Mutations in an antibody Fv designed against an Acinetobacter Rho termination factor N-terminal domain-containing protein

Target sequence: MKTTVVIALTSAVVIEGEIRKKGDEVEVSHALAQDLLRRGRGTLVEGDAEDQEIDLATLTKAQLIDFALQEYELELDASLTKDKLIEAIQAAAEAE

Starting Fv: VH: QVQLVQSGAEVKKPGSSVKVSCKASGYIFGLFPISWVRQAPGQGLEYLGYINLEKDRTNYNDKFKGRVTITADKSTSTAYMELSSLRSEDTAVYYCARNGEIKGKIAVDVWGQGTMVTVSS VL: DVVMTQSPLSLPVTLGQPASISCRSSQSLSLGDRDTYLYWFQQRPGQSPRRLIYKVSNLDSGVPDRFSGSGSGTDFTLKISRVEAEDVGVYYCMQMLYRNRTFGQGTKLEIK

Predicted structure:
Amino acid sequence: MKTTVVIALTSAVVIEGEIRKKGDEVEVSHALAQDLLRRGRGTLVEGDAEDQEIDLATLTKAQLIDFALQEYELELDASLTKDKLIEAIQAAAEAE
Amino acid sequence: QVQLVQSGAEVKKPGSSVKVSCKASGYIFGLFPISWVRQAPGQGLEYLGYINLEKDRTNYNDKFKGRVTITADKSTSTAYMELSSLRSEDTAVYYCARNGEIKGKIAVDVWGQGTMVTVSS
Amino acid sequence: DVVMTQSPLSLPVTLGQPASISCRSSQSLSLGDRDTYLYWFQQRPGQSPRRLIYKVSNLDSGVPDRFSGSGSGTDFTLKISRVEAEDVGVYYCMQMLYRNRTFGQGTKLEIK
């Protein structure tokens, strides 16, 4: 198997008769990769590396203000709540 | 402005190591992965690996596994690529790049200026 | 590794005319109903590369709409509807599905 897809497992899985655990990175065929992803058992190590969605709720207010300025040239007031900061960023993203 | 500024050119002997730095500014370091790509003189692009601090993941091209180490220092907003056991075919320009996605939208693509590494006896 | 084969390797074009670059992968870049992991990069003379197109057909931020991407499976195309002087450079396709991301050999676009 010279051409493989790498899956980072998100739960324990039996692969070709062997138990592989959460967090393992497994090299699998295209067909098995498709099956694992369809079953929600992992993520692509290569394909998803640059397409990871950033959850704005995980950022601090300071980080949201920096993010808005840097990615959207949007100057946001530090007195806004975190929810208002996120709302403003989402609105800027949709307007583009 | 989002910037990636790399360390200066290096001349190395075969068998030694090189460590190229990539200092980020203008964004939240670690929020996006940093990837490394090289280009030998007159040649195409070749992928080395990436570090994603958000996912706590480092991944390497198998060709370089065991010789390449990619790290990052949040306190200085700097990513590093170290290549050991250098050979003449490792002579190349080495680039770092920031890539990522923002809530399903692609982030602005940013590349360092490149670092020439010359390996000669 | 998945082999990415570009054609042509050299592409002289008259200003204002269309240009088309082909990229073929040795394995399918689709995975079920997920996106297709084919990317295009531009490298102008003396500059770092820049991403032009992600996932076959999506223009990156700031890329002029005279650029377009298409294709599926193993066969992909980058098109420039009207070539401008700033488009001179080398264009690379890349796959990002299989272990060890791989680039095509590059297509050098130059003005006749």

The site on this Rho termination factor N-terminal domain-containing protein centered on an acidic loop, Glu46 to Asp55. The light chain also covered Thr3 to Val6, Leu44 and the helix bearing His30, while the heavy chain reached a hydrophobic patch around Ile54 and Phe67. Binder residues carry the prefix H: (heavy) or L: (light), target residues have none, and numbering is sequential along each chain. All structures and binding effects were computed rather than measured. Each mutant was built on and compared with the template, the best design up to that point.

With L:Tyr98Thr, the binder was expected to bind less tightly. The CDR-L3 tyrosine had rested against Thr3, Val5 and His30, and the mutant could not be placed reliably on the target. Threonine was probably too short to span that surface.

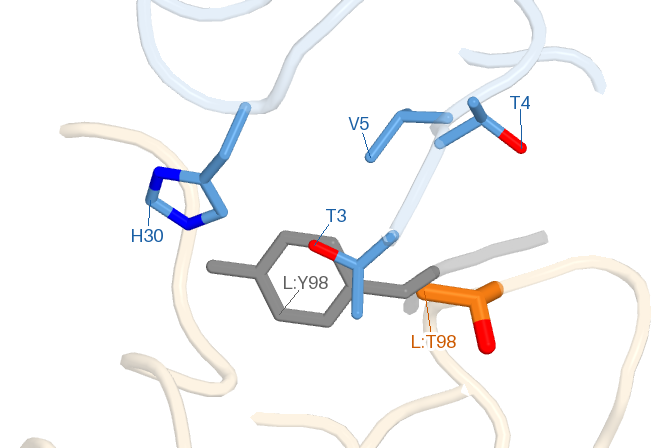
L:Tyr98Thr near Thr3, Val5 and His30, with the old side chain gray, the new one orange and target residues blue. In every panel, a dashed line is a polar contact in that particular model; only those that persist from model to model count as bonds in the text.

H:Pro33His left predicted affinity about as it was, and was not kept. The CDR-H1 proline had only grazed Ala49, whereas histidine packed against it. H:Tyr50, however, lost its own contact with Ala49, and hydrogen bonds to Gln52 and Gln70 disappeared, which may have offset the gain.

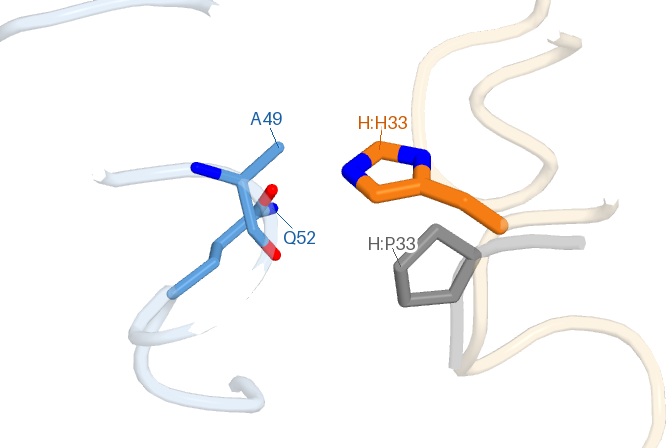
H:Pro33His beside target Ala49 and Gln52.

Modeling suggested that, upon L:Leu31Gly, the binder lost affinity. The CDR-L1 leucine had nestled among His30, Gln34, Leu37 and Leu44. No dependable complex emerged for the mutant, but glycine would presumably leave that space empty and loosen the loop.

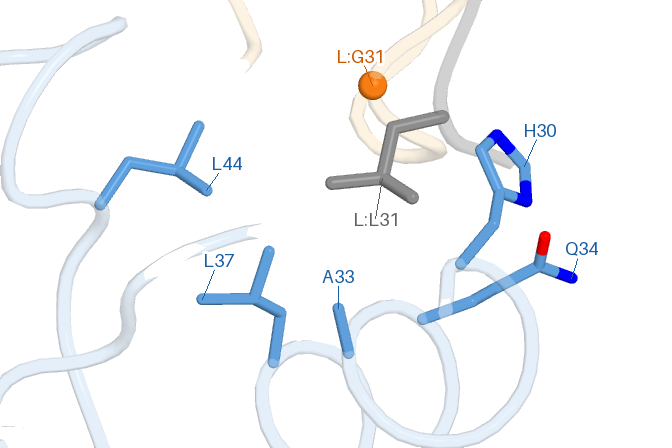
L:Leu31Gly, overlaid on the template's pose, among target His30, Gln34, Leu37 and Leu44.

With L:Arg101Gln, weaker binding was expected. The CDR-L3 arginine had formed salt bridges with Glu46 and Glu50, which a neutral amide cannot reproduce. The mutant's placement was uncertain, so the missing charge was only a likely explanation.

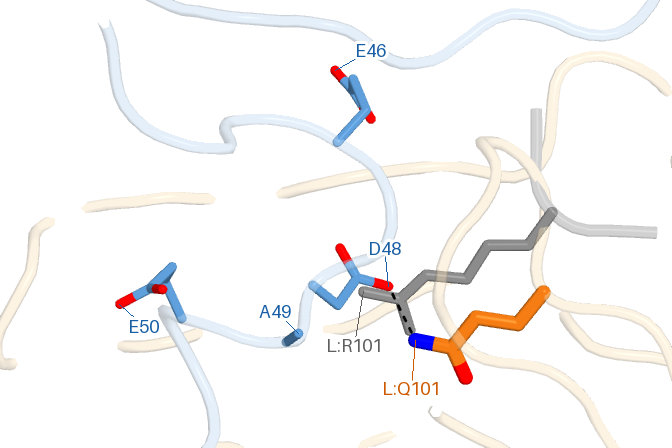
L:Arg101Gln near target Glu46 and Glu50.

H:Asn59Arg/H:Arg98Ser/L:Tyr98Leu weakened predicted affinity. In the template, H:Asn59 hydrogen-bonded to Glu46, H:Arg98 paired with Glu71, and the L:Tyr98 ring lay against Thr3, Val5 and His30. These changed together and the resulting pose was unreliable, so no single mutation could be blamed.

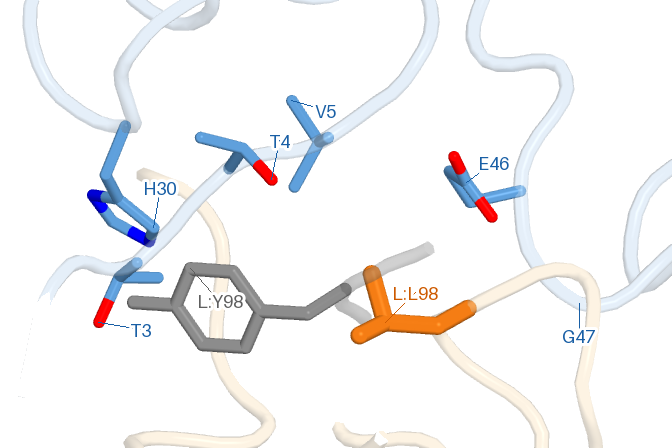
L:Tyr98Leu near target Thr3, Val5 and His30.

Modeling suggested that, upon L:Tyr98Gln/L:Arg99Met, affinity fell. L:Arg99 had made a backbone hydrogen bond with Thr4, touched Val6 and formed a salt bridge with Glu27. The mutant lacked both that charge and the neighboring aromatic ring, and its binding mode was unresolved. Either loss could have mattered.

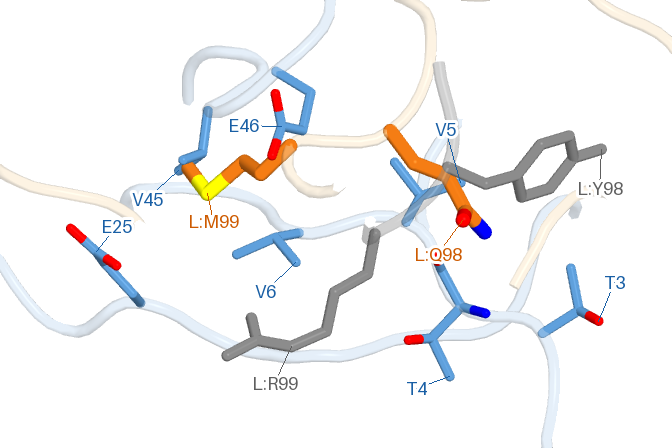
L:Tyr98Gln/L:Arg99Met, overlaid on the template's pose, near target Thr3 to Val6.

With H:Glu101Thr/L:Met96Arg, the binder was expected to bind about as tightly. Threonine removed a negative charge beside Asp51 but lost the backbone hydrogen bond to Glu50. Arginine kept the methionine's backbone bond to Gly47 and added a salt bridge with Glu50. H:Leu31 meanwhile left Phe67, and the gains and losses may have canceled. The starting design remained the template.

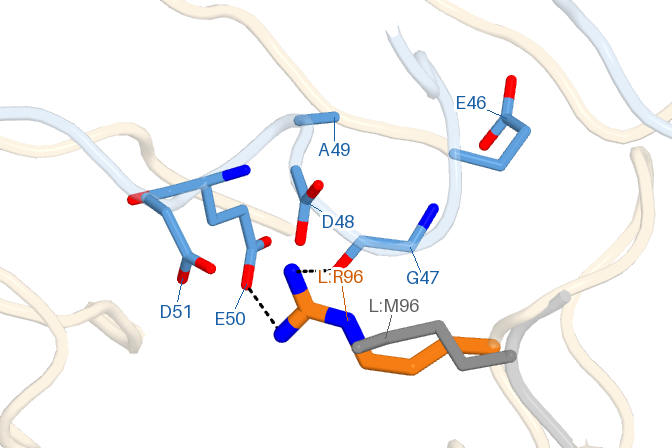
L:Met96Arg beside target Gly47, Glu50 and Asp51.

H:Glu101Thr/L:Gly32Glu improved predicted affinity and became the template. In CDR-H3, threonine replaced the like-charge approach to Asp51 with a hydrogen bond, and its backbone bonded to Glu50 and Gln52. In CDR-L1, where glycine had scarcely reached Gln34, glutamate bonded to it through the backbone and formed a salt bridge with Arg38. Both mutations suited the local charges, but neither was tested alone.

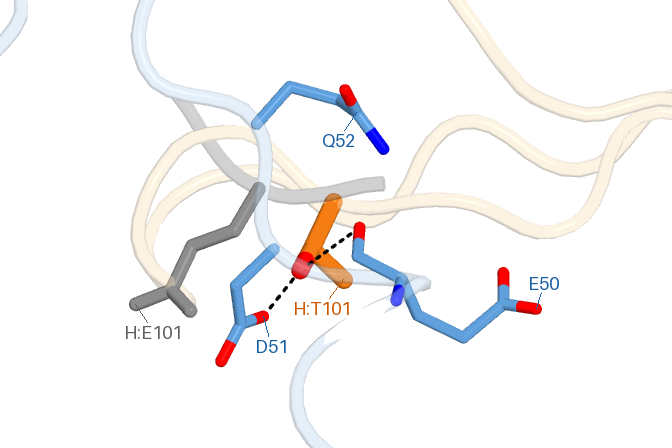
H:Glu101Thr beside target Glu50, Asp51 and Gln52.

Modeling suggested that, upon H:Thr58Ile/H:Ile102Val, the binder lost affinity. Neither residue at H:58 made lasting contact with the target. H:Ile102 had packed against Ile54, Phe67 and Glu71, whereas valine touched Leu56 and Phe67. The shorter side chain may have filled this patch less well, although an indirect effect of H:Thr58Ile could not be excluded.

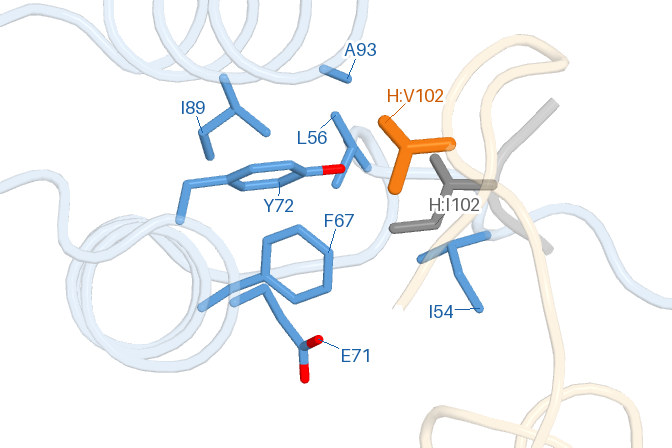
H:Ile102Val among target Ile54, Leu56, Phe67 and Glu71.

H:Pro33Ala/H:Glu54Gln/L:Ser30Asp raised predicted affinity, and all three mutations were carried forward. Alanine touched Ala49, where proline in this template had touched Gln52. H:Glu54 had only brushed Gln52 and Glu53, but glutamine hydrogen-bonded to the backbone of Glu53 and Asp55. L:Asp30 preserved the serine's backbone bond to His30, and CDR-H1 gained packing on Leu59 and Phe67. Removing a carboxylate beside the acidic loop plausibly helped, though the contributions were not separated.

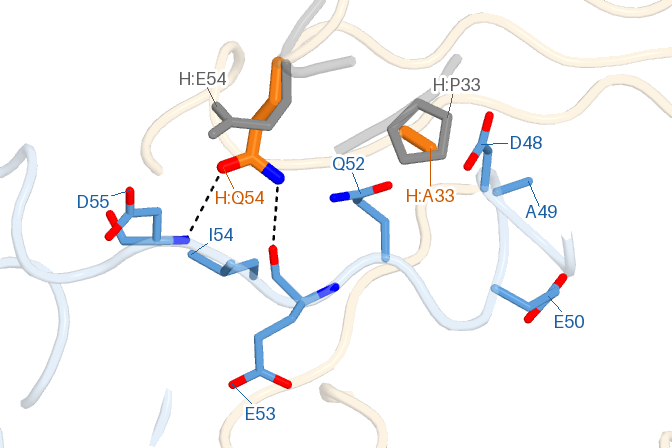
H:Pro33Ala/H:Glu54Gln near target Ala49, Gln52, Glu53 and Asp55.

With L:Met96Lys, the binder was expected to bind more tightly, and this mutant became the template. Methionine had simply leaned on Glu50, whereas lysine formed salt bridges with Glu50 and Asp51. CDR-H1 also gained backbone hydrogen bonds to Gln52. The earlier arginine had paired only with Glu50, so reaching Asp51 may have mattered, although that mutant differed at other positions too.

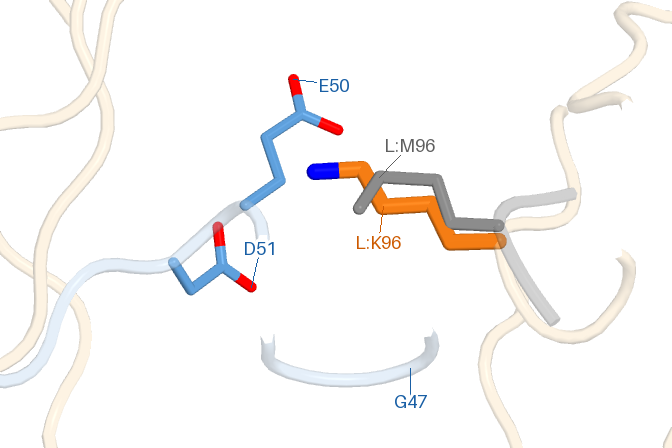
L:Met96Lys beside target Gly47, Glu50 and Asp51.

L:Arg34Val left computed affinity essentially unchanged and was not adopted. The CDR-L1 arginine had lain against Leu37 and Leu44, which valine hardly reached. That packing appeared dispensable, or was balanced by shifts in heavy-chain contacts.

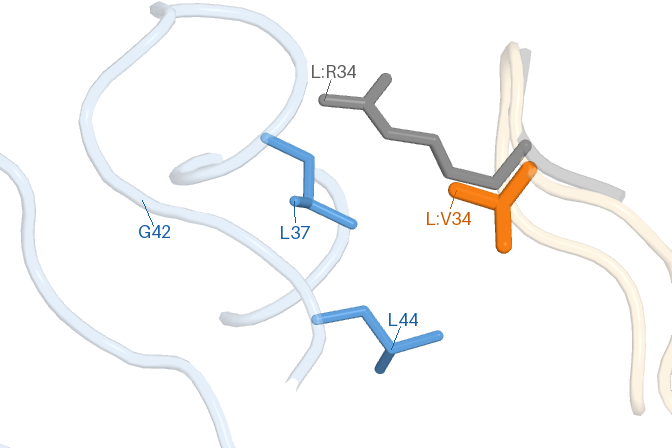
L:Arg34Val near target Leu37 and Leu44.

Modeling suggested that, upon H:Leu31Asn, the binder suffered a large loss of affinity. Asparagine retained the backbone bond to Gln52 and the contact with Ile54, but lost the leucine's packing against Leu59 and Phe67. A polar amide was probably a poor match for this hydrophobic patch. H:Ser35 and H:Tyr47 also lost contacts with Glu50.

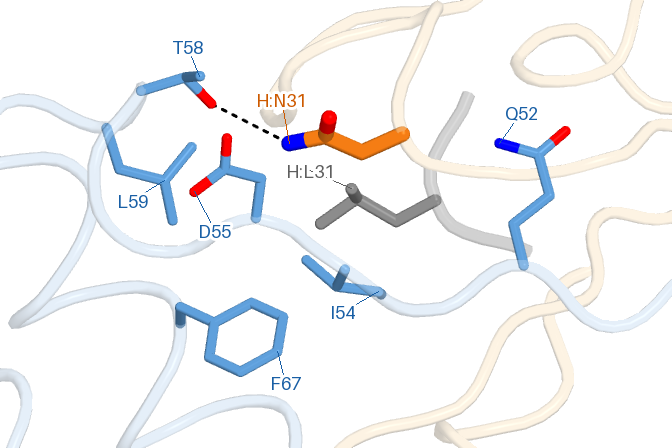
H:Leu31Asn among target Gln52, Ile54, Leu59 and Phe67.

With H:Asn99Ser, the binder was expected to bind less tightly. The CDR-H3 asparagine had packed against Glu50, while serine hydrogen-bonded to Asp51 and the Glu50 backbone. L:Arg34 lost touch with Leu44, but other contacts were gained, and the changes did not explain the result.

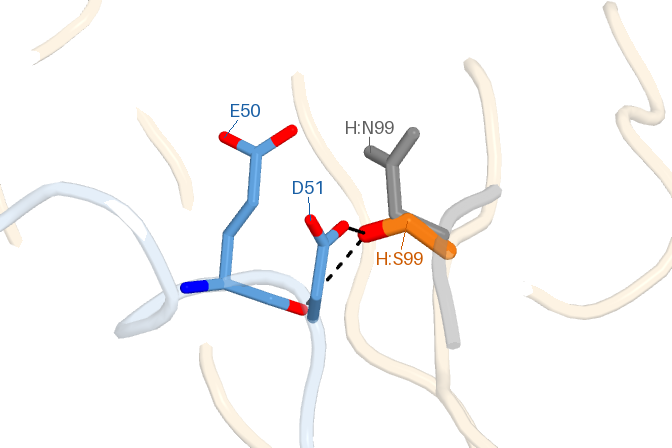
H:Asn99Ser beside target Glu50 and Asp51.

H:Lys55Asn improved predicted affinity and was retained. The CDR-H2 lysine had no persistent contact in this template, whereas asparagine hydrogen-bonded to Gln52. H:Asn52 regained its bond to the same residue as CDR-H1 gave up its backbone bonds there, and H:Ile28 returned to Phe67. A short amide with a defined partner apparently served better than an unpaired positive charge.

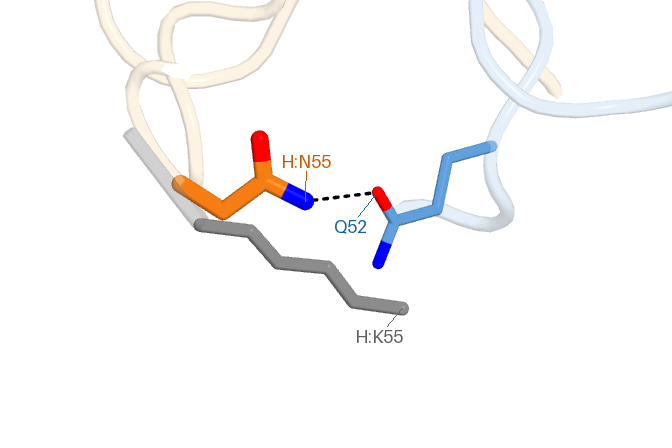
H:Lys55Asn beside target Gln52.

The best design therefore carried H:Pro33Ala/H:Glu54Gln/H:Lys55Asn/H:Glu101Thr and L:Ser30Asp/L:Gly32Glu/L:Met96Lys. Its predicted binding was far better than that of the starting Fv, and its interface was modeled with confidence.

Final Fv: VH: QVQLVQSGAEVKKPGSSVKVSCKASGYIFGLFAISWVRQAPGQGLEYLGYINLQNDRTNYNDKFKGRVTITADKSTSTAYMELSSLRSEDTAVYYCARNGTIKGKIAVDVWGQGTMVTVSS VL: DVVMTQSPLSLPVTLGQPASISCRSSQSLDLEDRDTYLYWFQQRPGQSPRRLIYKVSNLDSGVPDRFSGSGSGTDFTLKISRVEAEDVGVYYCMQKLYRNRTFGQGTKLEIK

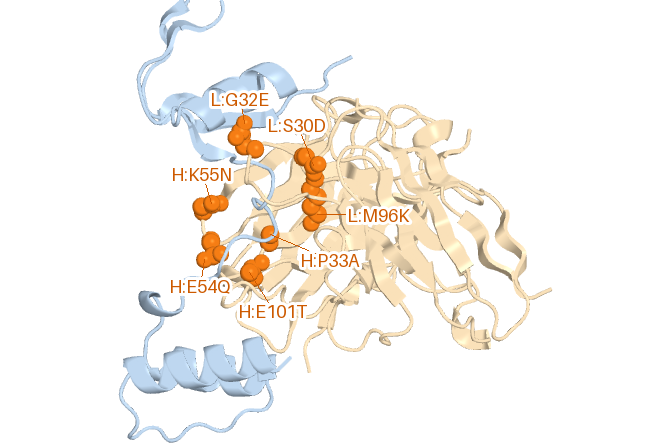
The whole final complex, with the target pale blue, the binder pale orange and side chains that differ from the start as orange spheres.

Overall, the predictions favored a binder that met the acidic loop with well-placed positive and neutral polar groups. L:Lys96 and L:Arg101 supplied salt bridges across Glu46, Glu50 and Asp51, while asparagine was preferred to lysine at H:55 and to serine at H:99. Neutral replacements for glutamate at H:54 and H:101, and a glutamate at L:32 facing Arg38, were also favored, though only within combined mutants. On either side of the loop, the models preferred bulky hydrophobic or aromatic side chains: H:Leu31 and probably H:Ile102 against Ile54 and Phe67, L:Leu31 against Leu37 and Leu44, and L:Tyr98 against Val5 and His30. They argued against shrinking these anchors, neutralizing L:Arg101 and, most strongly, replacing H:Leu31 with a polar residue such as asparagine.